Side-chain swaps in a minibinder against a TrfB-related DNA-binding protein

The surface covered on this target, a TrfB-related DNA-binding protein from Enterobacterales, was mostly helical. A tyrosine and a tryptophan lay among charged and polar side chains, with the start of the chain close by. The binder was an 87-residue miniprotein that met this surface with two helices. Nothing here was measured: all structures and outcomes were computed.

Target sequence: MALPKVSLETWKSLESALKNMQPKTKEFVYDVVVNGKDVSQIAKEEGLSRQTIYEAVWKFATILEKSQREKLVPVYVWLPEDLAERVKKMAEPYQKKEEEN

Starting binder: NEEAGLSEKELRAQLEWSVSRYVSMLAADGISDNEELNEFFEGFWEAVVEFFAIKEEKRAEERKFLFEQMVKVFKEHGIEFYPKALQ

This is the structural model for those sequences.
């Protein structure tokens, strides 16, 4: 699924980061990313283009990604080699690429 | 975010990530008409400029990069995206 989905707890944790988003925009973004509401349905209900909704969701996804990178926690565990590779692949998007130090 | 002062390398990485996310959302919704895709690009570009605080003197270069990335990523989704005819 291409649209981000977040828990209510995650949404609440982002309230400070979402401060600059207009209240009406936050309402329909919440409906998409927390409630899973269909974008076409929201467009019809709010009288908005799908473009407006996807742009707002993209802004949210970008804010979310930045917030998650700031809350990263290290994990130090022993795993069988195959499982370690799976975990490394899952973690790959969150590595900062430390080649510059 | 806008006060971060991203290097060109960091900005380009952020633009690539942004294109990947945006195109994935559009492709998942079945949007493939080129006229509509160009409208989406124009709005996306404006949002990108605002979000990343792209300096005026850099906008031509970054817009071209963003467009080329969208062409590439849409192609990976089996969607043809190309410039709208100007005349």
């Amino acid at each position: 699924m291409a649209l981000p989905k977040v828990s209510l707890e995650t949404w609440k944790s982002l309230e400070s980061a979402l401060k600059n988003m207009q209240p009406k925009t936050k309402e329909f973004v919440y409906d998409v990313v927390v409630n899973g509401k269909d974008v076409s349905q929201i467009a019809k209900e709010e009288g908005l283009s799908r473009q407006t909704i996807y742009e707002a969701v993209w802004k949210f996804a970008t804010i979310l990604e930045k917030s998650q990178r700031e809350k990263l926690v290290p994990v130090y565990v022993w795993l069988p080699e195959d499982l370690a590779e799976r975990v490394k692949k899952m973690a790959e998007p969150y590595q900062k690429k430390e080649e510059e130090n | 975010n806008e006060e971060a002062g991203l290097s060109e390398k960091e900005l380009r990485a952020q633009l690539e990530w942004s294109v990947s996310r945006y195109v994935s959302m559009l492709a998942a919704d079945g949007i493939s008409d080129n006229e509509e895709l160009n409208e989406f690009f124009e709005g996306f570009w404006e949002a990108v400029v605002e979000f990343f605080a792209i300096k005026e003197e850099k906008r031509a270069e970054e817009r071209k990069f963003l467009f080329e990335q969208m062409v590439k990523v849409f192609k990976e989704h089996g969607i043809e995206f190309y410039p709208k005819a100007l005349q």

At the start, binder S18, Y22 and M25 in helix 1 and F44, A47, V48, F51 and F52 in helix 2 surrounded target W58. Binder Y22, M25, L26, D29 and F40 gathered around target Y54. Every swap below was made in the binder, and each variant was compared with the reference, meaning the best design up to that point.

1. L26→D/E36→D gave a large predicted loss against the starting design. Binder L26 had rested against target Y54, and E36 in helix 2 had formed a salt bridge with target R50. The variant could not be placed reliably on the target. A charge beside the tyrosine ring or a shorter reach toward the arginine could each have been responsible.

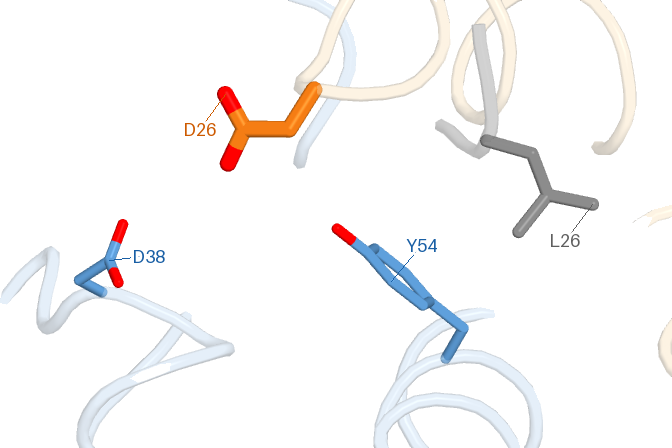
L26→D laid onto the earlier pose near target D38 and Y54, with the old side chain gray, the new one orange and target residues blue. Only one of the repeated predictions is pictured each time, with dashes for its possible hydrogen bonds; the text follows the consensus of the predictions, so the two can differ.

2. With L26→W/I31→L, computed binding went down sharply. Binder L26 had touched target Y54, while I31, in the loop after helix 1, had touched target R50. No trustworthy complex emerged. Tryptophan may have been too bulky for the leucine's space, though the loop swap could also have contributed.

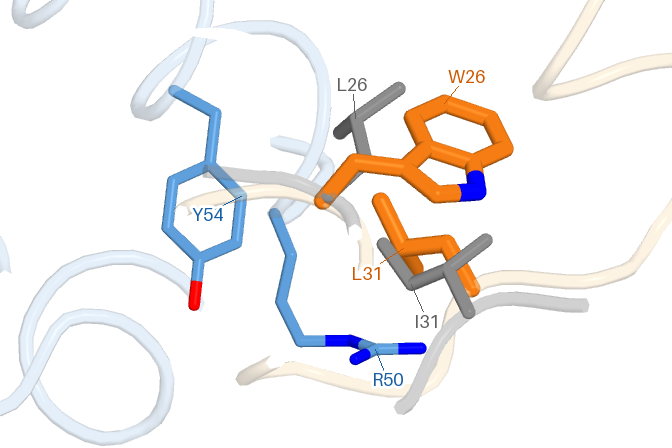
L26→W/I31→L, with target R50 and Y54.

3. R21→F produced a predicted gain and became the reference. The arginine, in helix 1, had only grazed target A2, P4, W58 and A61. Phenylalanine settled against target P4, V57, W58 and A61, although binder M25 lost its contact with W58. This patch was largely nonpolar, so a rigid hydrophobic ring probably suited it better than a flexible chain whose charged tip prefers water.

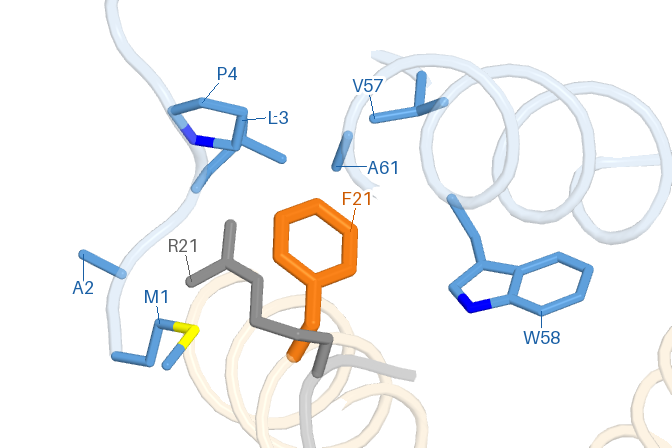
R21→F among target M1, A2, L3, P4, V57, W58 and A61.

4. F52→L left computed binding about level and was not kept. Binder F52 had leaned on target W58, whereas leucine made no lasting contact with the target. That contact seemed dispensable, perhaps because several other binder side chains still surrounded the tryptophan.

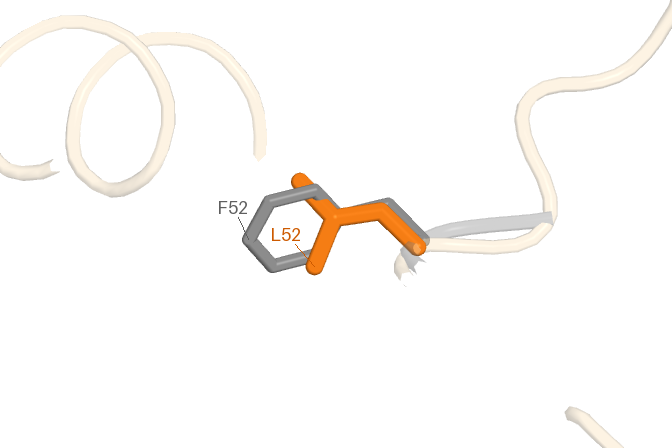
F52→L, with the old binder laid onto the new pose and no target residue near enough to draw.

5. E3→F/S20→T made a better predicted binder, and both swaps joined F21 in the reference. Binder E3, in the N-terminal loop, had made no stable target contact. Phenylalanine there reached target T62, I63 and K66, and neighbouring binder E2 also came against K66. Position 20 in helix 1 had no persistent contact as serine or threonine. The added ring was therefore the likelier cause, since it could cover the isoleucine and the lysine's hydrocarbon stem, but neither swap was tried alone.

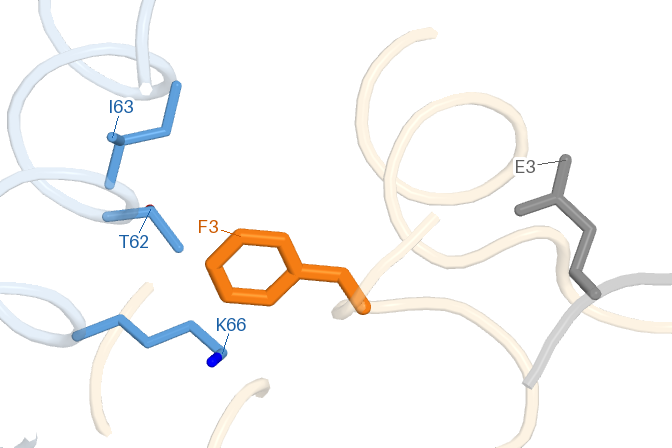
E3→F beside target T62, I63 and K66, with the old binder laid onto the new pose.

6. F21→E/F40→M brought a predicted loss. Of the binder F21 contacts with target P4, V57, W58 and A61, glutamate retained only the last. Methionine at binder position 40 still touched target Q51 and Y54. New contacts from binder M25 to target W58 and binder A28 to target A2 did not compensate. The pattern pointed to a charge being ill suited to the nonpolar patch, without clearing the second swap.

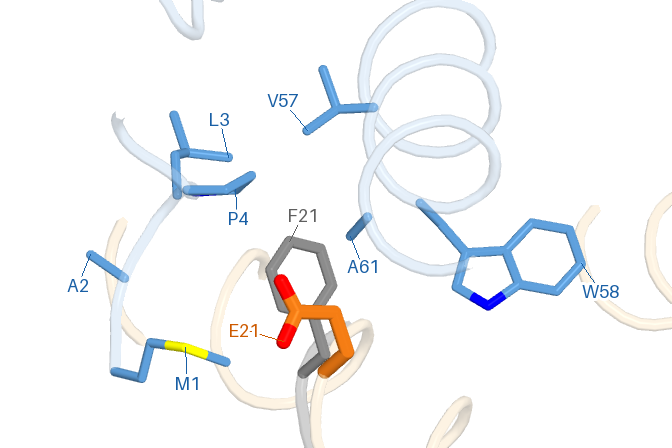
F21→E, with target M1, A2, L3, P4, V57, W58 and A61.

7. S18→F sent computed binding far down. In the reference, this small helix 1 serine lay against target W58 and hydrogen-bonded to it. With phenylalanine, no dependable binding arrangement was found. The ring could not replace the hydroxyl's hydrogen bond, and it probably had too little room beside the tryptophan.

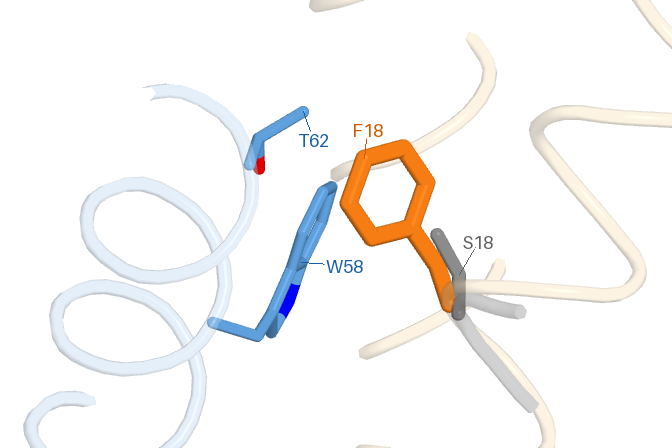
S18→F next to target W58 and T62.

8. Computed binding went up with F41→A, which was carried forward. Neither side chain at this helix 2 position made sustained contact with the target, so the contacts did not explain the gain. An indirect effect on how the binder's helices sat together was one possibility.

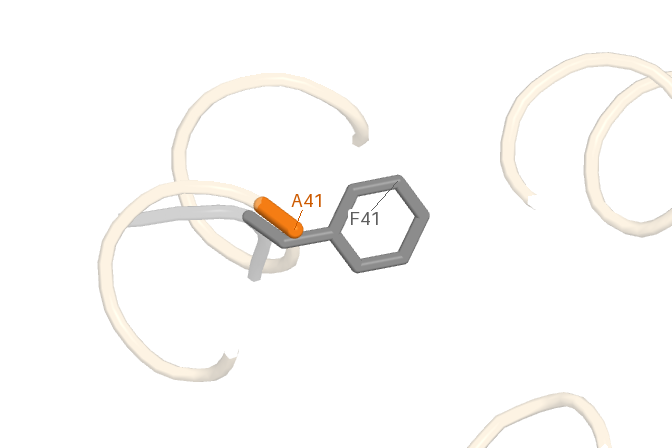
F41→A, with no target residue close enough to show.

9. F52→L, now on the reference containing A41, again made no appreciable predicted difference and was left out. Position 52 lost its contact with target W58 as before, while binder F51 picked up target I63. Leucine thus appeared tolerable in both backgrounds.

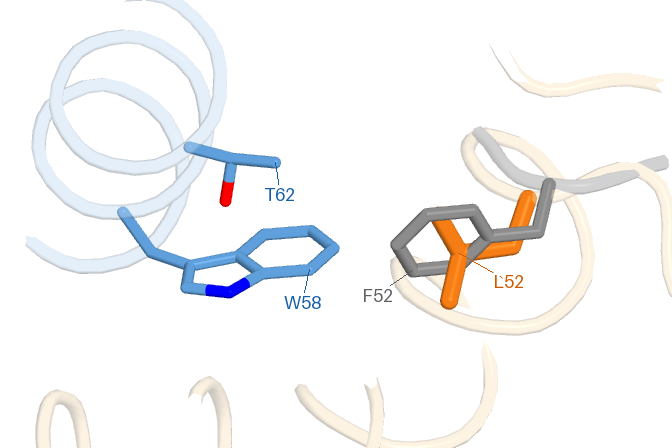
F52→L, with target W58 and T62.

10. M25→V/A47→R was about as good a predicted binder as the reference, which stayed in place. Valine kept the methionine's contacts with target L3 and Y54 but no longer reached V57. Arginine turned the alanine's contact with target E55 into a salt bridge, yet sat near the like charge of target K59. Binder D29 gained a salt bridge to target R50, while binder F21, Y22 and I31 lost contact with target M1, W58 and Y54, respectively. These changes may simply have cancelled out.

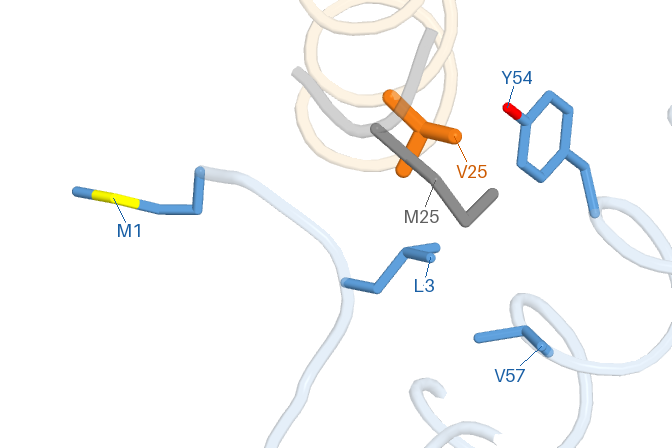
M25→V near target M1, L3, Y54 and V57.

11. A large predicted loss followed F21→I/F52→R. Binder F21 had spanned target M1, P4, V57, W58 and A61, and binder F52 had touched W58. The variant's position on the target was too uncertain to read contacts from. Short, branched isoleucine may have failed to fill the ring's space, and tolerance of leucine at 52 need not have extended to a charged residue.

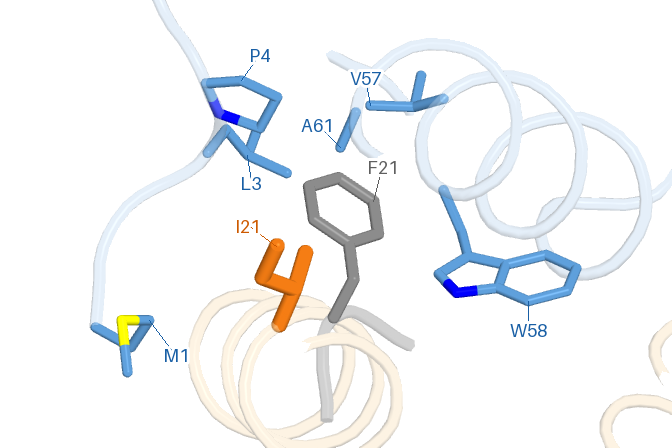
F21→I among target M1, L3, P4, V57, W58 and A61.

12. L26→E/F40→Y was a much poorer predicted binder. Both original residues had contacted target Y54, with binder F40 also meeting target R50 and Q51. No reliable bound structure was obtained. Burying a carboxylate or an extra hydroxyl there could have been costly. Every variant that replaced binder L26 fared very badly, but each carried another swap too.

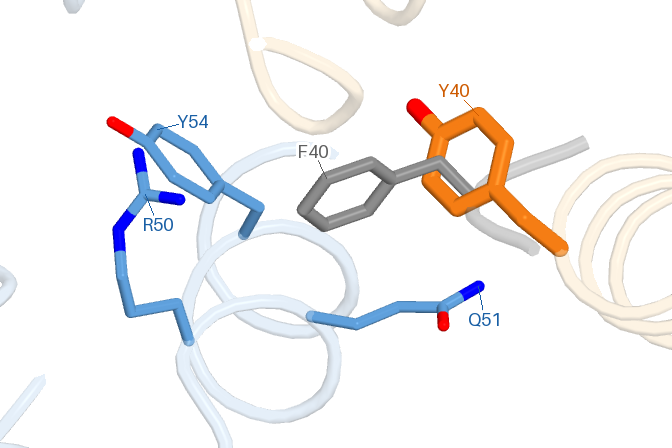
F40→Y, with target R50, Q51 and Y54.

13. W17→Y/M25→L lowered computed binding. Binder W17, in helix 1, had covered target M1, A61, T62 and E65. Tyrosine lost M1, kept the rest and added a hydrogen bond to the A61 backbone. Leucine at 25 held on to target L3 and Y54 but exchanged V57 for A2. Binder F21 and S24 also lost packing against target M1, and binder Y22 left target W58, although binder D29 gained a salt bridge to target R50. Looser packing plausibly outweighed the new polar contacts.

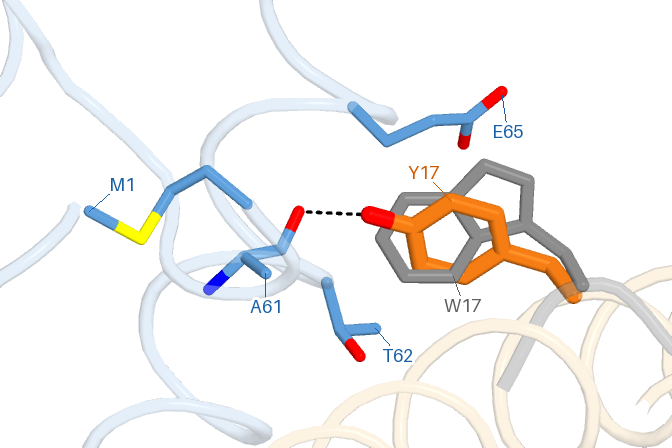
W17→Y beside target M1, A61, T62 and E65.

14. For S18→N/S24→R, the predicted loss was large. Asparagine still touched target W58, but its hydrogen bond went to target T62 instead. Binder S24 had nestled against target M1 and bonded to its backbone, whereas arginine merely brushed target A2, L3 and P4. Binder F21 lost target M1 and P4, binder Y22 lost target E55, and binder A47 gained target W58. Either larger side chain may have disturbed the seating of helix 1.

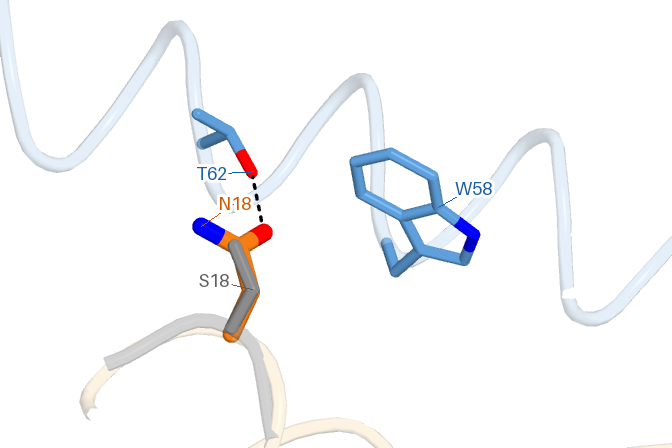
S18→N, with target W58 and T62.

15. W17→N made a poorer predicted binder. Where tryptophan had spread across target M1, A61, T62 and E65, asparagine only skimmed E65. The hydrogen bond from binder S24 to the target M1 backbone also disappeared. This single swap suggested that the broad indole surface mattered, possibly in part by steadying the target's N-terminus.

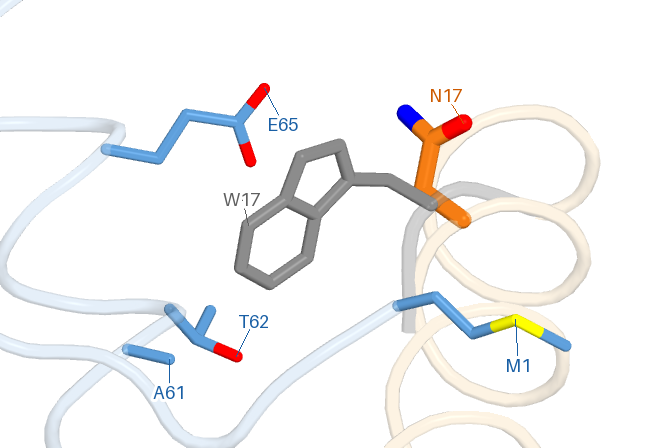
W17→N near target M1, A61, T62 and E65.

16. With F3→L, computed binding went down. Leucine maintained none of the phenylalanine's contacts with target T62, I63 and K66. Hydrophobicity alone was apparently insufficient, and the loop may have needed the ring's reach and flat face. This supported a role for binder F3 in the gain of variant 5.

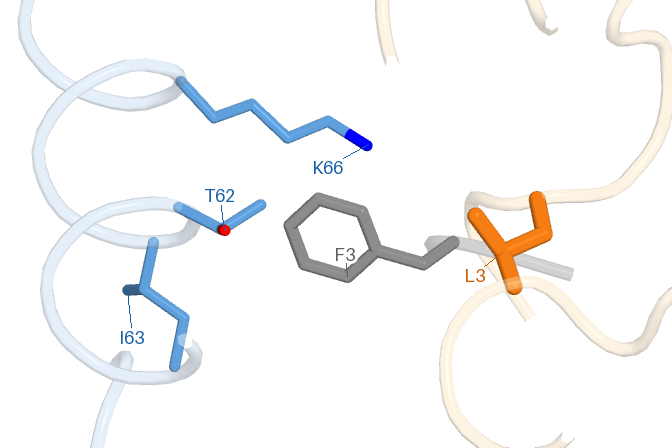
F3→L, with target T62, I63 and K66.

17. E39→K resulted in a predicted loss. Binder E39, in helix 2, had shared a backbone hydrogen bond with target Q51, which lysine scarcely contacted. Binder A28 gained a contact with target A2, and binder F44 gained a backbone hydrogen bond with target E55. The charge reversal may have shifted the helix, perhaps through repulsion from target R50, although the contacts did not establish that.

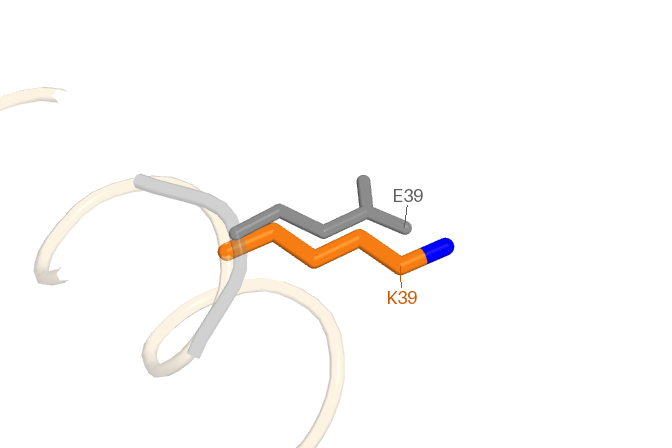
E39→K, with no target residue near enough to draw.

The best design overall was variant 8, which carried E3→F/S20→T/R21→F/F41→A. It was a far better predicted binder than the start, and its interface was modelled with confidence.

Final binder: NEFAGLSEKELRAQLEWSVTFYVSMLAADGISDNEELNEFAEGFWEAVVEFFAIKEEKRAEERKFLFEQMVKVFKEHGIEFYPKALQ

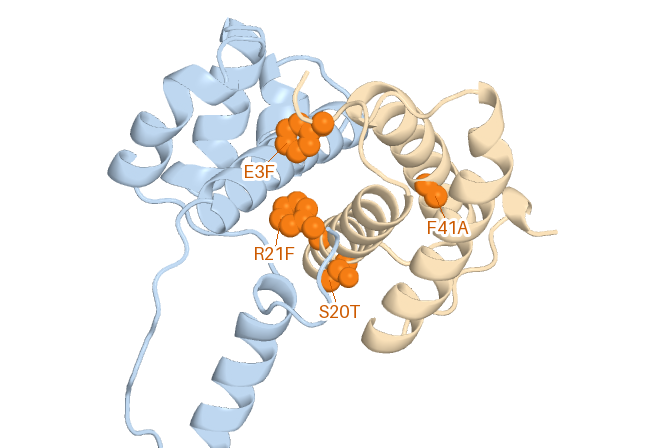
The whole final complex, with the target pale blue, the binder pale orange and the side chains that differ from the start as orange spheres.

Taken together, the predictions favored broad aromatic side chains at three binder positions: F21 on the nonpolar patch around target P4, V57, W58 and A61, W17 across target M1, A61, T62 and E65, and F3 against target T62, I63 and K66. Beside target W58 they favored a small hydrogen-bonding serine at binder position 18. They also preferred glutamate to lysine at 39 and, for reasons the contacts left open, alanine to phenylalanine at 41.

On the weaker evidence of paired swaps, the predictions favored keeping hydrophobic binder L26 and F40 against target Y54, and small binder S24 against target M1. Binder position 52 tolerated leucine, and valine at 25 was tolerated together with arginine at 47. The choices to avoid, as modelled, were bulk at 18, charge at 21 and probably 26, and smaller side chains at 3 and 17. Variants that gained a salt bridge while giving up nonpolar contacts never came out ahead in computed binding.